The target is a bacterial mRNA interferase toxin of the RelE/StbE family, from a type II toxin-antitoxin system: MIKVVFTPHFRKSYKKLVKNSEKLKSVIHEKLKLFERNPLDPSLKNHNLKGKLKGYRAIVIGYDLRAIFRCEDEIVIFFDIGTHDEVYGG

The starting binder is a nanobody of 115 residues: EVQLVESGGGLVQTGDSLRLSCAASGSTSNINIMAWFRQAPGKQRELVARVNWLGFTHYADFAKVRFTISRDTAKQTVYLQMSSLRPEDTAVYYCAVLDETRYYWGQGTQVTVSS

Predicted complex (target, then binder):
Amino acid sequence: MIKVVFTPHFRKSYKKLVKNSEKLKSVIHEKLKLFERNPLDPSLKNHNLKGKLKGYRAIVIGYDLRAIFRCEDEIVIFFDIGTHDEVYGG
Amino acid sequence: EVQLVESGGGLVQTGDSLRLSCAASGSTSNINIMAWFRQAPGKQRELVARVNWLGFTHYADFAKVRFTISRDTAKQTVYLQMSSLRPEDTAVYYCAVLDETRYYWGQGTQVTVSS
């Protein structure tokens, strides 16, 4: 079972997203729990990122939200969550 | 640096319940995972349960039905509620935390379950 941790930046972005939306919080939790069980589940659209974010991966949360992460040893580290533009620099 | 203090261990009878607590102090803002491990005499230390920053839990198979992990983020404290205790649960129980990359360990608290 993989261990999942969250950077301070991810935590700040997450708190901002869910502050006024219990529904969005539930969607984020559902996808991240699915990730822990089966990170390769097709619905996650888990994929490598390119360009400035080479070496990172992303999953699709829902709506237009992505979460980006990197694997280091036995730990998955989530660095950010947000819309396509917010995460990729748009 | 994170310091961990376990409490709540003791001698109980088969079928009893016990609640363990572990308070974290020091540089606690970066704590991601809080966990309980246990080590019985002559055995390797093994995971009992862990809880991440979002509150997602994972339990060892032996613990899934009888034990519940929870955390209080405001107090930086993790709990292990143990019920229906059996003699095989006798062990030193260790609190552990993971920030992003480094584990910190408590000194352990003894739980002894008599027949």
């Amino acid at each position: 079972m993989i261990k999942v941790v969250f950077t301070p930046h991810f935590r700040k972005s997450y708190k901002k997203l869910v502050k006024n939306s219990e529904k969005l919080k539930s969607v984020i939790h559902e996808k991240l729990k699915l990730f822990e069980r089966n990170p390769l589940d097709p619905s996650l659209k888990n994929h490598n990122l390119k360009g400035k974010l080479k070496g990172y991966r992303a999953i699709v949360i829902g709506y237009d939200l992505r979460a980006i992460f990197r694997c280091e040893d036995e730990i998955v580290i989530f660095f950010d969550i947000g819309t396509h533009d917010e995460v990729y620099g748009g | 640096e994170v310091q961990l203090v376990e409490s709540g261990g003791g001698l109980v009878q088969t079928g009893d319940s016990l609640r363990l607590s572990c308070a974290a102090s020091g540089s606690t803002s970066n704590i991601n995972i809080m966990a309980w491990f246990r080590q019985a005499p002559g055995k390797q230390r093994e995971l009992v349960a862990r809880v991440n920053w979002l509150g997602f839990t994972h339990y060892a198979d032996f613990a899934k039905v009888r034990f519940t992990i929870s955390r209080d983020t405001a107090k930086q404290t993790v709990y292990l509620q143990m019920s229906s205790l059996r003699p095989e649960d006798t062990a030193v129980y260790y609190c552990a935390v993971l920030d992003e990359t480094r584990y910190y360990w408590g000194q352990g608290t003894q739980v002894t379950v008599s027949s």

The site combines the target's N-terminal Met1, the strand from Lys3 to Phe6, and helical surfaces bearing Arg11, Tyr14 and Lys15, and His29, Leu32, Lys33 and Glu36. The nanobody's CDR1 loop meets the strand and Arg11, while CDR2 spans the strand and helices. Residues are numbered sequentially along each chain, not by an antibody scheme.

None of these binders has been made or tested; all structures and binding effects are predictions. Each step makes one substitution in the working design, the best so far.

## Step 1: N52L

N52L, in CDR2, is predicted to bind far worse than the starting design. The binder's Asn52 forms a hydrogen bond with target Glu36, and with leucine in its place the nanobody cannot be positioned reliably. Leucine is similarly branched but bulkier and nonpolar, and either difference could matter.

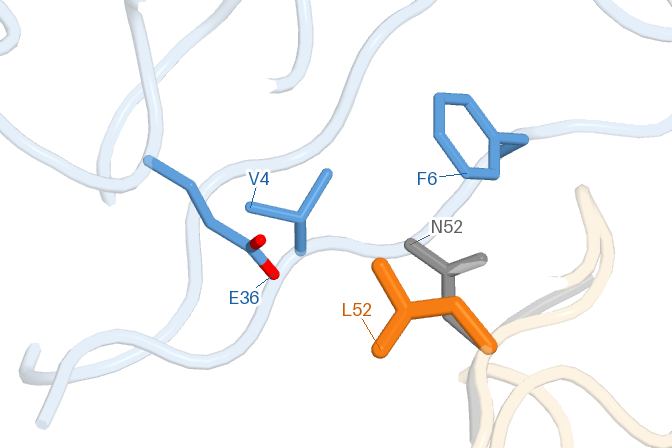
N52L, with the old side chain in gray, the new one in orange, and target Val4, Phe6 and Glu36 in blue. In every panel, a dashed line is a polar contact in that particular model; the text counts only contacts that most of the models share.

## Step 2: N52W

N52W puts tryptophan at the same position and comes out far behind in the prediction. The asparagine that bonds to target Glu36 is gone, and no dependable model of the complex emerges. There may be no room for a rigid double ring here.

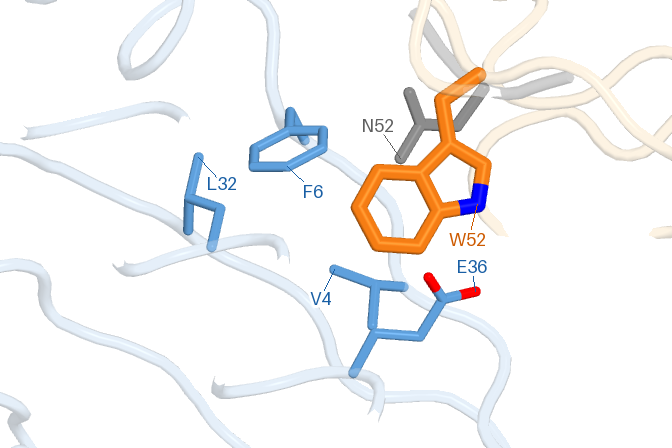
N52W beside target Val4, Phe6, Leu32 and Glu36.

## Step 3: N52K

N52K is predicted to weaken binding greatly. Lysine could in principle replace the hydrogen bond to target Glu36 with a salt bridge, but the binding geometry becomes uncertain. A complementary charge is apparently not enough, and Asn52 stays.

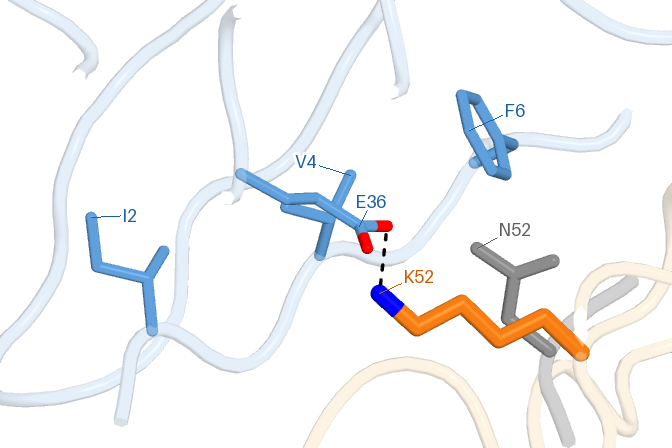
N52K with target Ile2, Val4, Phe6 and Glu36.

## Step 4: F56L

With F56L, also in CDR2, the nanobody is expected to be a much weaker binder. Its Phe56 rests against His29, Leu32 and Lys33 on a target helix, whereas the leucine variant has no trustworthy placement. A smaller, branched side chain probably cannot cover this surface as a flat ring does.

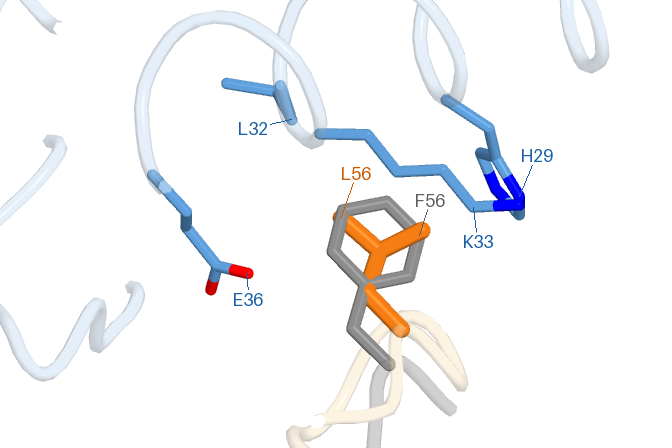
F56L near target His29, Leu32, Lys33 and Glu36.

## Step 5: F56W

F56W comes out about level with the working design in the prediction. Trp56 lies against the same target residues as phenylalanine and adds a hydrogen bond to His29, which suggests that an aromatic face suits this spot.

Elsewhere, the binder's Asn30, Leu54 and Leu98 gain contact with target Pro8, His29 and Ile75, respectively, while Asn52 loses its bond to target Glu36. The added contacts bring no net advantage, so Phe56 is retained.

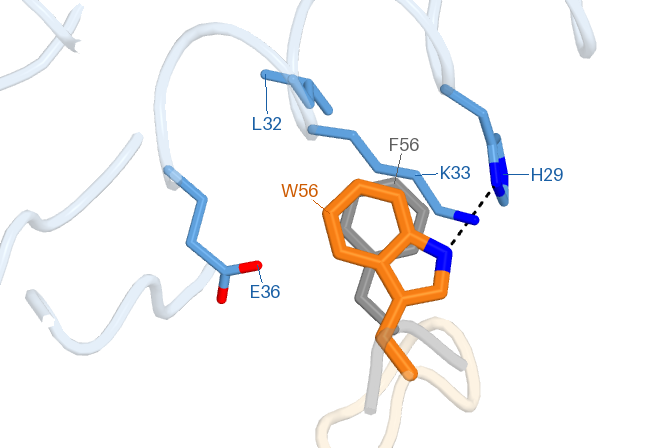
F56W near target His29, Leu32, Lys33 and Glu36.

## Step 6: E100G

E100G removes a CDR3 side chain and leaves predicted binding essentially unchanged. Glu100 only grazes the target at Val5 through Pro8 and at Ile75, and glycine makes no lasting contact, so the glutamate seems to contribute little.

The backbone of binder Ile31 gains a hydrogen bond to target Arg11, and binder Asn52 switches from target Glu36 to the backbone of Val4. The substitution is not kept.

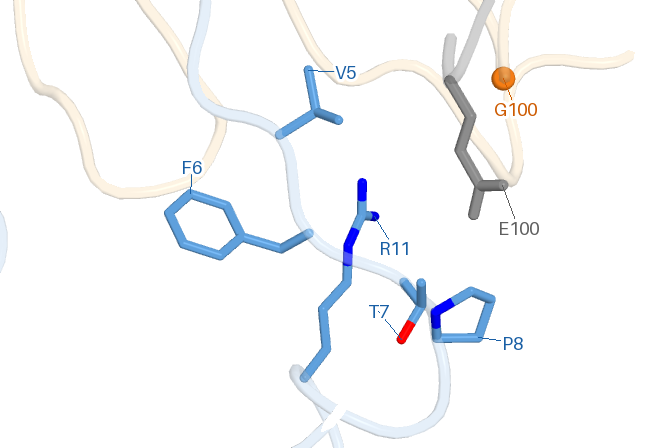
E100G alongside target Val5, Phe6, Thr7, Pro8 and Arg11.

## Step 7: W53L

The CDR2 substitution W53L is far inferior by the score. Trp53 nestles against target Phe6, Arg11, Tyr14 and Lys15, and with leucine the complex is no longer modelled with confidence. A broad indole can meet both aromatic rings and the hydrocarbon stems of basic residues, a span that leucine likely cannot match.

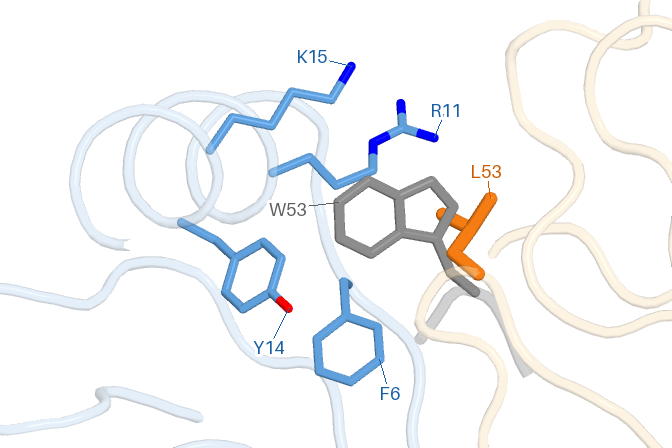
W53L among target Phe6, Arg11, Tyr14 and Lys15.

## Step 8: S29R

S29R, in CDR1, is predicted to bind about as well as the working design. Serine and arginine both hydrogen-bond to target Arg11 through their backbone, which may be why the side chain makes little difference. The binder's Asn32 also gains a bond to Arg11, without evident benefit, and Ser29 remains.

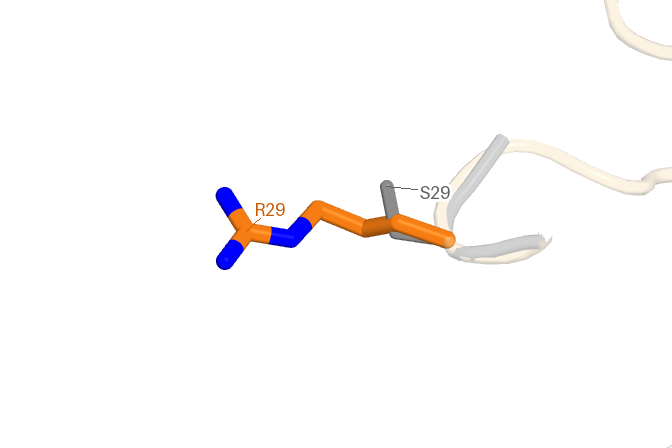
S29R, with no target residue near enough to be drawn.

## Step 9: R50L

R50L, at the start of CDR2, is predicted to strengthen binding. Arg50 lies against target Lys3, bringing like charges together, whereas Leu50 contacts the hydrophobic Met1. The binder's framework Leu47 now meets Met1 too, and its His58 settles against target Glu36 with a hydrogen bond.

Relief of charge repulsion and better nonpolar packing are both plausible causes. R50L enters the working design.

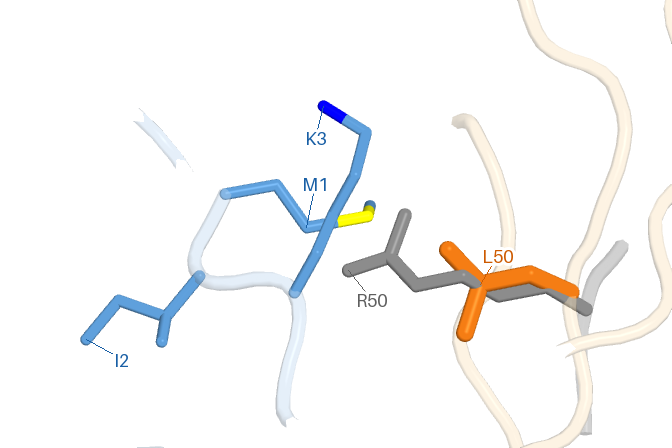
R50L with target Met1, Ile2 and Lys3.

## Step 10: Y103S

Y103S, in CDR3, comes out behind the new working design in the prediction. Tyr103 leans on target Lys3, while serine holds no stable contact, and binder Leu98 also loses touch with target Val5. The ring may both cover the lysine's stem and support the neighbouring loop.

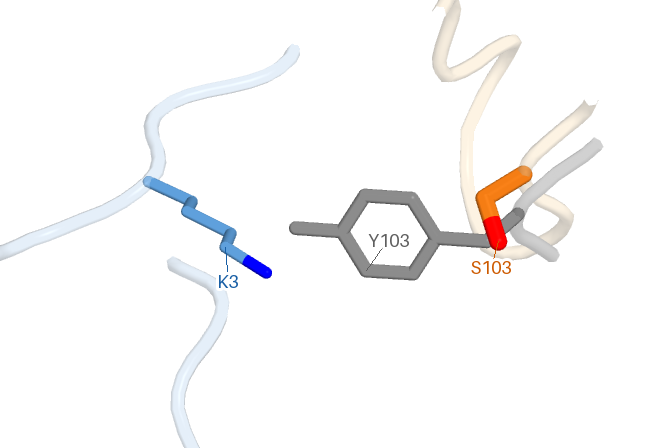
Y103S beside target Lys3.

## Step 11: L50I

Exchanging leucine for its isomer with L50I is predicted to weaken binding. Both side chains touch target Met1, so the contacts do not explain the difference. Isoleucine branches closer to the backbone and may fit less comfortably; Leu50 stays.

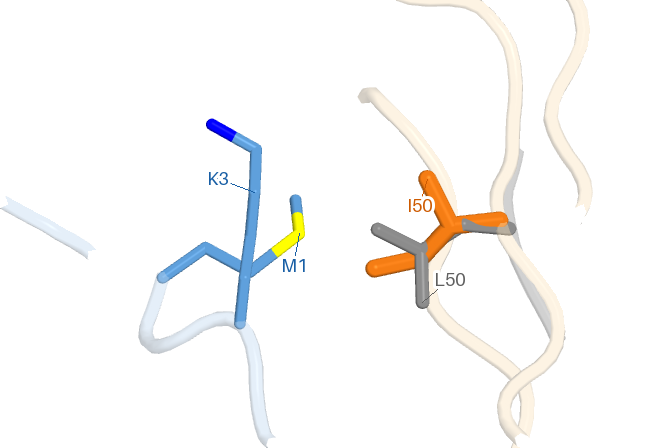
L50I near target Met1 and Lys3.

## Step 12: D99Y

The CDR3 variant D99Y is expected to be a weaker binder. Asp99 only brushes target Val5, and tyrosine finds no consistent partner. The binder's Ile31 backbone and Asn32 gain hydrogen bonds to target Arg11, but its Asn52 loses the bond to target Glu36 and its Glu100 loses packing against target Thr7.

These scattered changes hint at an indirect effect on loop shape. The working design keeps Asp99.

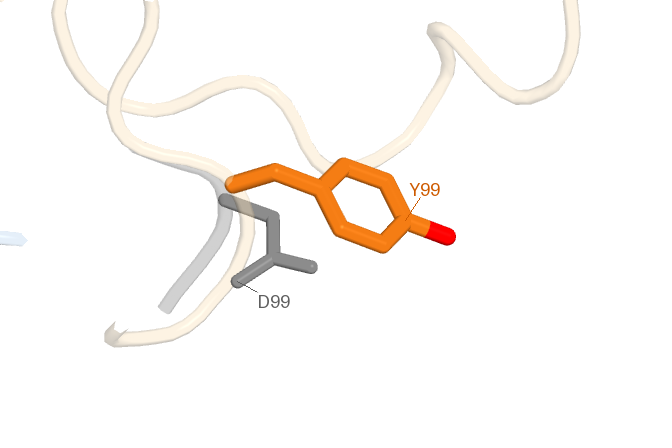
D99Y, with no target residue close enough to appear.

## Step 13: H58N

H58N, in CDR2, is predicted to bind better. Like histidine, Asn58 contacts target Met1 and hydrogen-bonds to target Glu36, although it no longer packs against that glutamate. No new contact accounts for the gain, but a compact amide may do the same polar job with less crowding. H58N joins R50L in the working design.

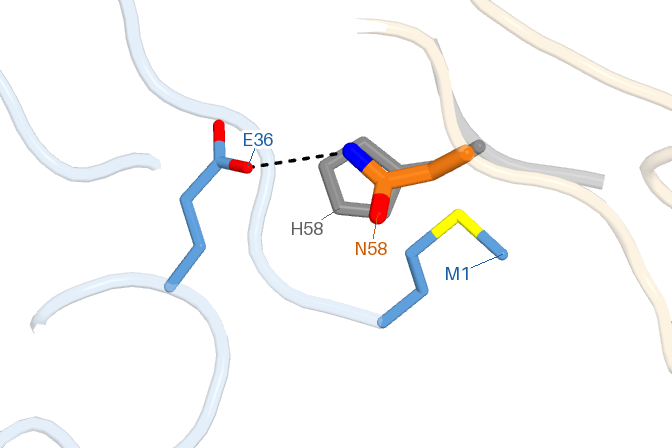
H58N with target Met1 and Glu36.

## Step 14: Y103G

Y103G falls far behind this working design in the prediction. As with serine, position 103 loses its hold on target Lys3, and binder Leu98 parts from target Val5. A new hydrogen bond from binder Asn30 to target Arg11 and contact between binder Glu100 and target Pro8 do not compensate. Besides removing the ring, glycine may loosen CDR3.

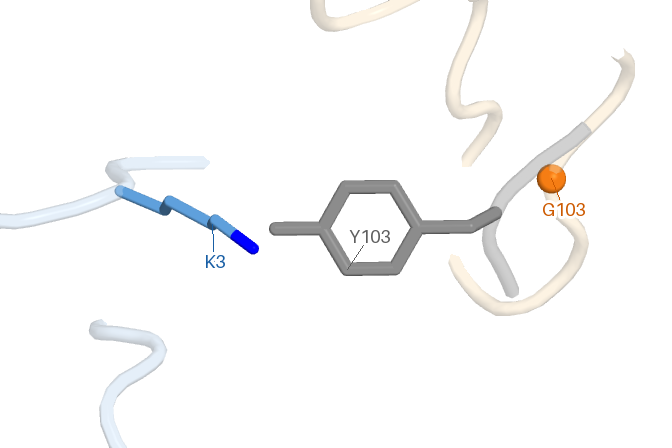
Y103G beside target Lys3.

## Step 15: N52R

N52R is predicted to bind much worse. Asn52 bonds to target Glu36 in the working design, but arginine, despite its favourable charge, yields no credible bound arrangement.

That bond disappears without penalty in steps 5 and 6, so its loss alone is an unlikely explanation. Leucine, tryptophan, lysine and arginine are all bulkier than asparagine, which points to tight space or a role in shaping CDR2.

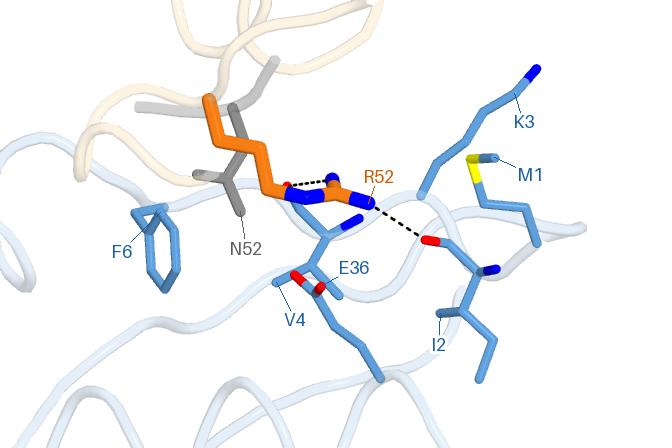
N52R with target Met1, Ile2, Lys3, Val4, Phe6 and Glu36.

## Step 16: Y103Q

By the score, Y103Q is inferior to the working design. Glutamine makes only glancing contact with target Lys3, where tyrosine sits against it, and binder Leu98 again loses target Val5. Together, the serine, glycine and glutamine variants suggest that this position needs the bulk or flat face of the ring.

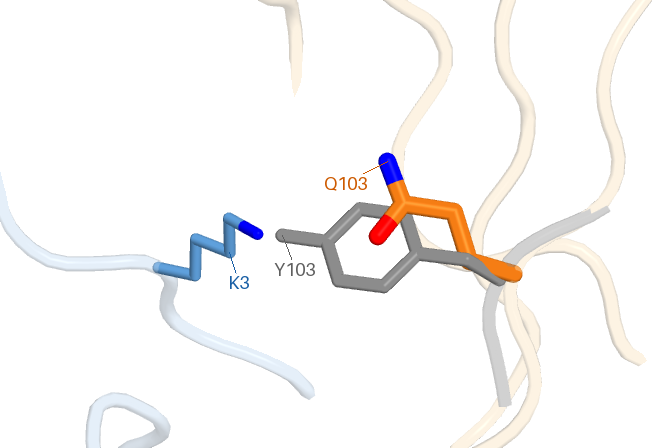
Y103Q beside target Lys3.

## Step 17: N32I

In CDR1, N32I is predicted to weaken binding sharply. Asn32 touches target Val5 and hydrogen-bonds to the backbone of target Phe6; with isoleucine, the nanobody's placement is unresolved. An amide can pair with the exposed backbone of a strand and a hydrocarbon side chain cannot, so the substitution probably removes an anchor.

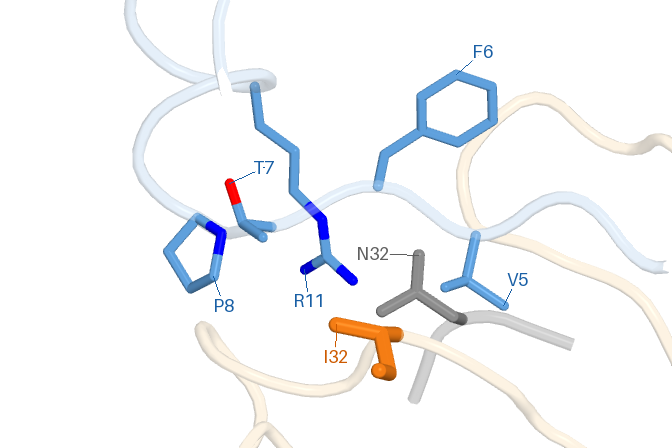
N32I alongside target Val5, Phe6, Thr7, Pro8 and Arg11.

## Step 18: E100L

E100L, in CDR3, comes out ahead in the prediction. Where glutamate merely skims the surface, Leu100 fits against target Val5 and Thr7. Since glycine makes no real difference here in an earlier working design, the gain likely comes from added nonpolar packing more than from removing the charge. E100L is kept.

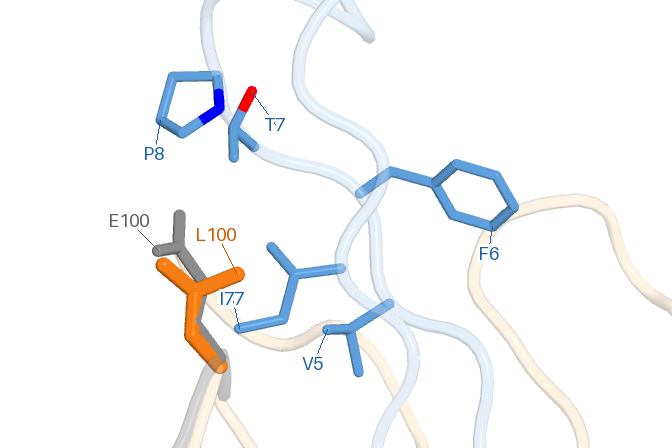
E100L with target Val5, Phe6, Thr7, Pro8 and Ile77.

## The resulting design

The best design carries R50L, H58N and E100L: EVQLVESGGGLVQTGDSLRLSCAASGSTSNINIMAWFRQAPGKQRELVALVNWLGFTNYADFAKVRFTISRDTAKQTVYLQMSSLRPEDTAVYYCAVLDLTRYYWGQGTQVTVSS

It is predicted to bind far better than the starting nanobody, and its interface is modelled with confidence. In this model neither Asn52 nor Asn58 retains a hydrogen bond to target Glu36, which instead meets the binder's Phe56, so those bonds are best regarded as variable.

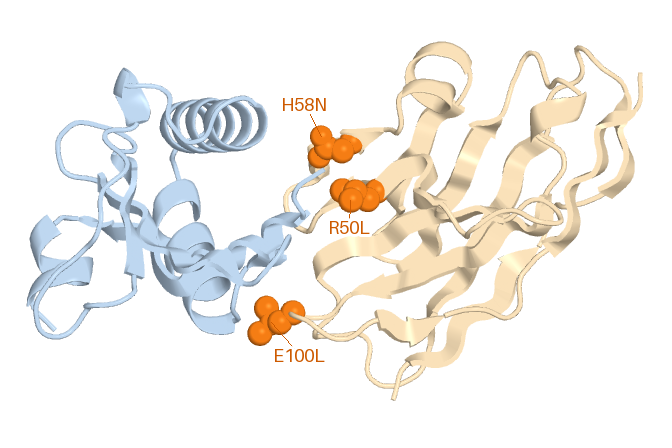
The whole final complex, with the target in pale blue, the binder in pale orange, and the side chains changed by R50L, H58N and E100L as orange spheres.

## What this target wants from a binder

The predictions favor aromatic side chains at the main packing positions: Trp53 against target Phe6, Arg11, Tyr14 and Lys15, phenylalanine or tryptophan at 56 against the helix bearing target Leu32, and Tyr103 against target Lys3. They favor compact amides at binder position 32, which bonds to the target's strand backbone, and at 52 and 58 near target Glu36.

Around these, the predictions favor leucine over nonpolar patches, at 50 beside target Met1 and at 100 against target Val5 and Thr7. The binder's Ile33, Leu47, Leu54 and Leu98 complete the packing, though no step varies them, and position 29 binds through its backbone and accepts serine or arginine.

The changes to avoid, by these predictions, are shrinking the aromatic residues, enlarging Asn52, and placing isoleucine at 32 or tyrosine at 99. At 50, both arginine and isoleucine trail leucine. Throughout, side-chain fit appears to be a better guide than an extra hydrogen bond or an opposite charge nearby.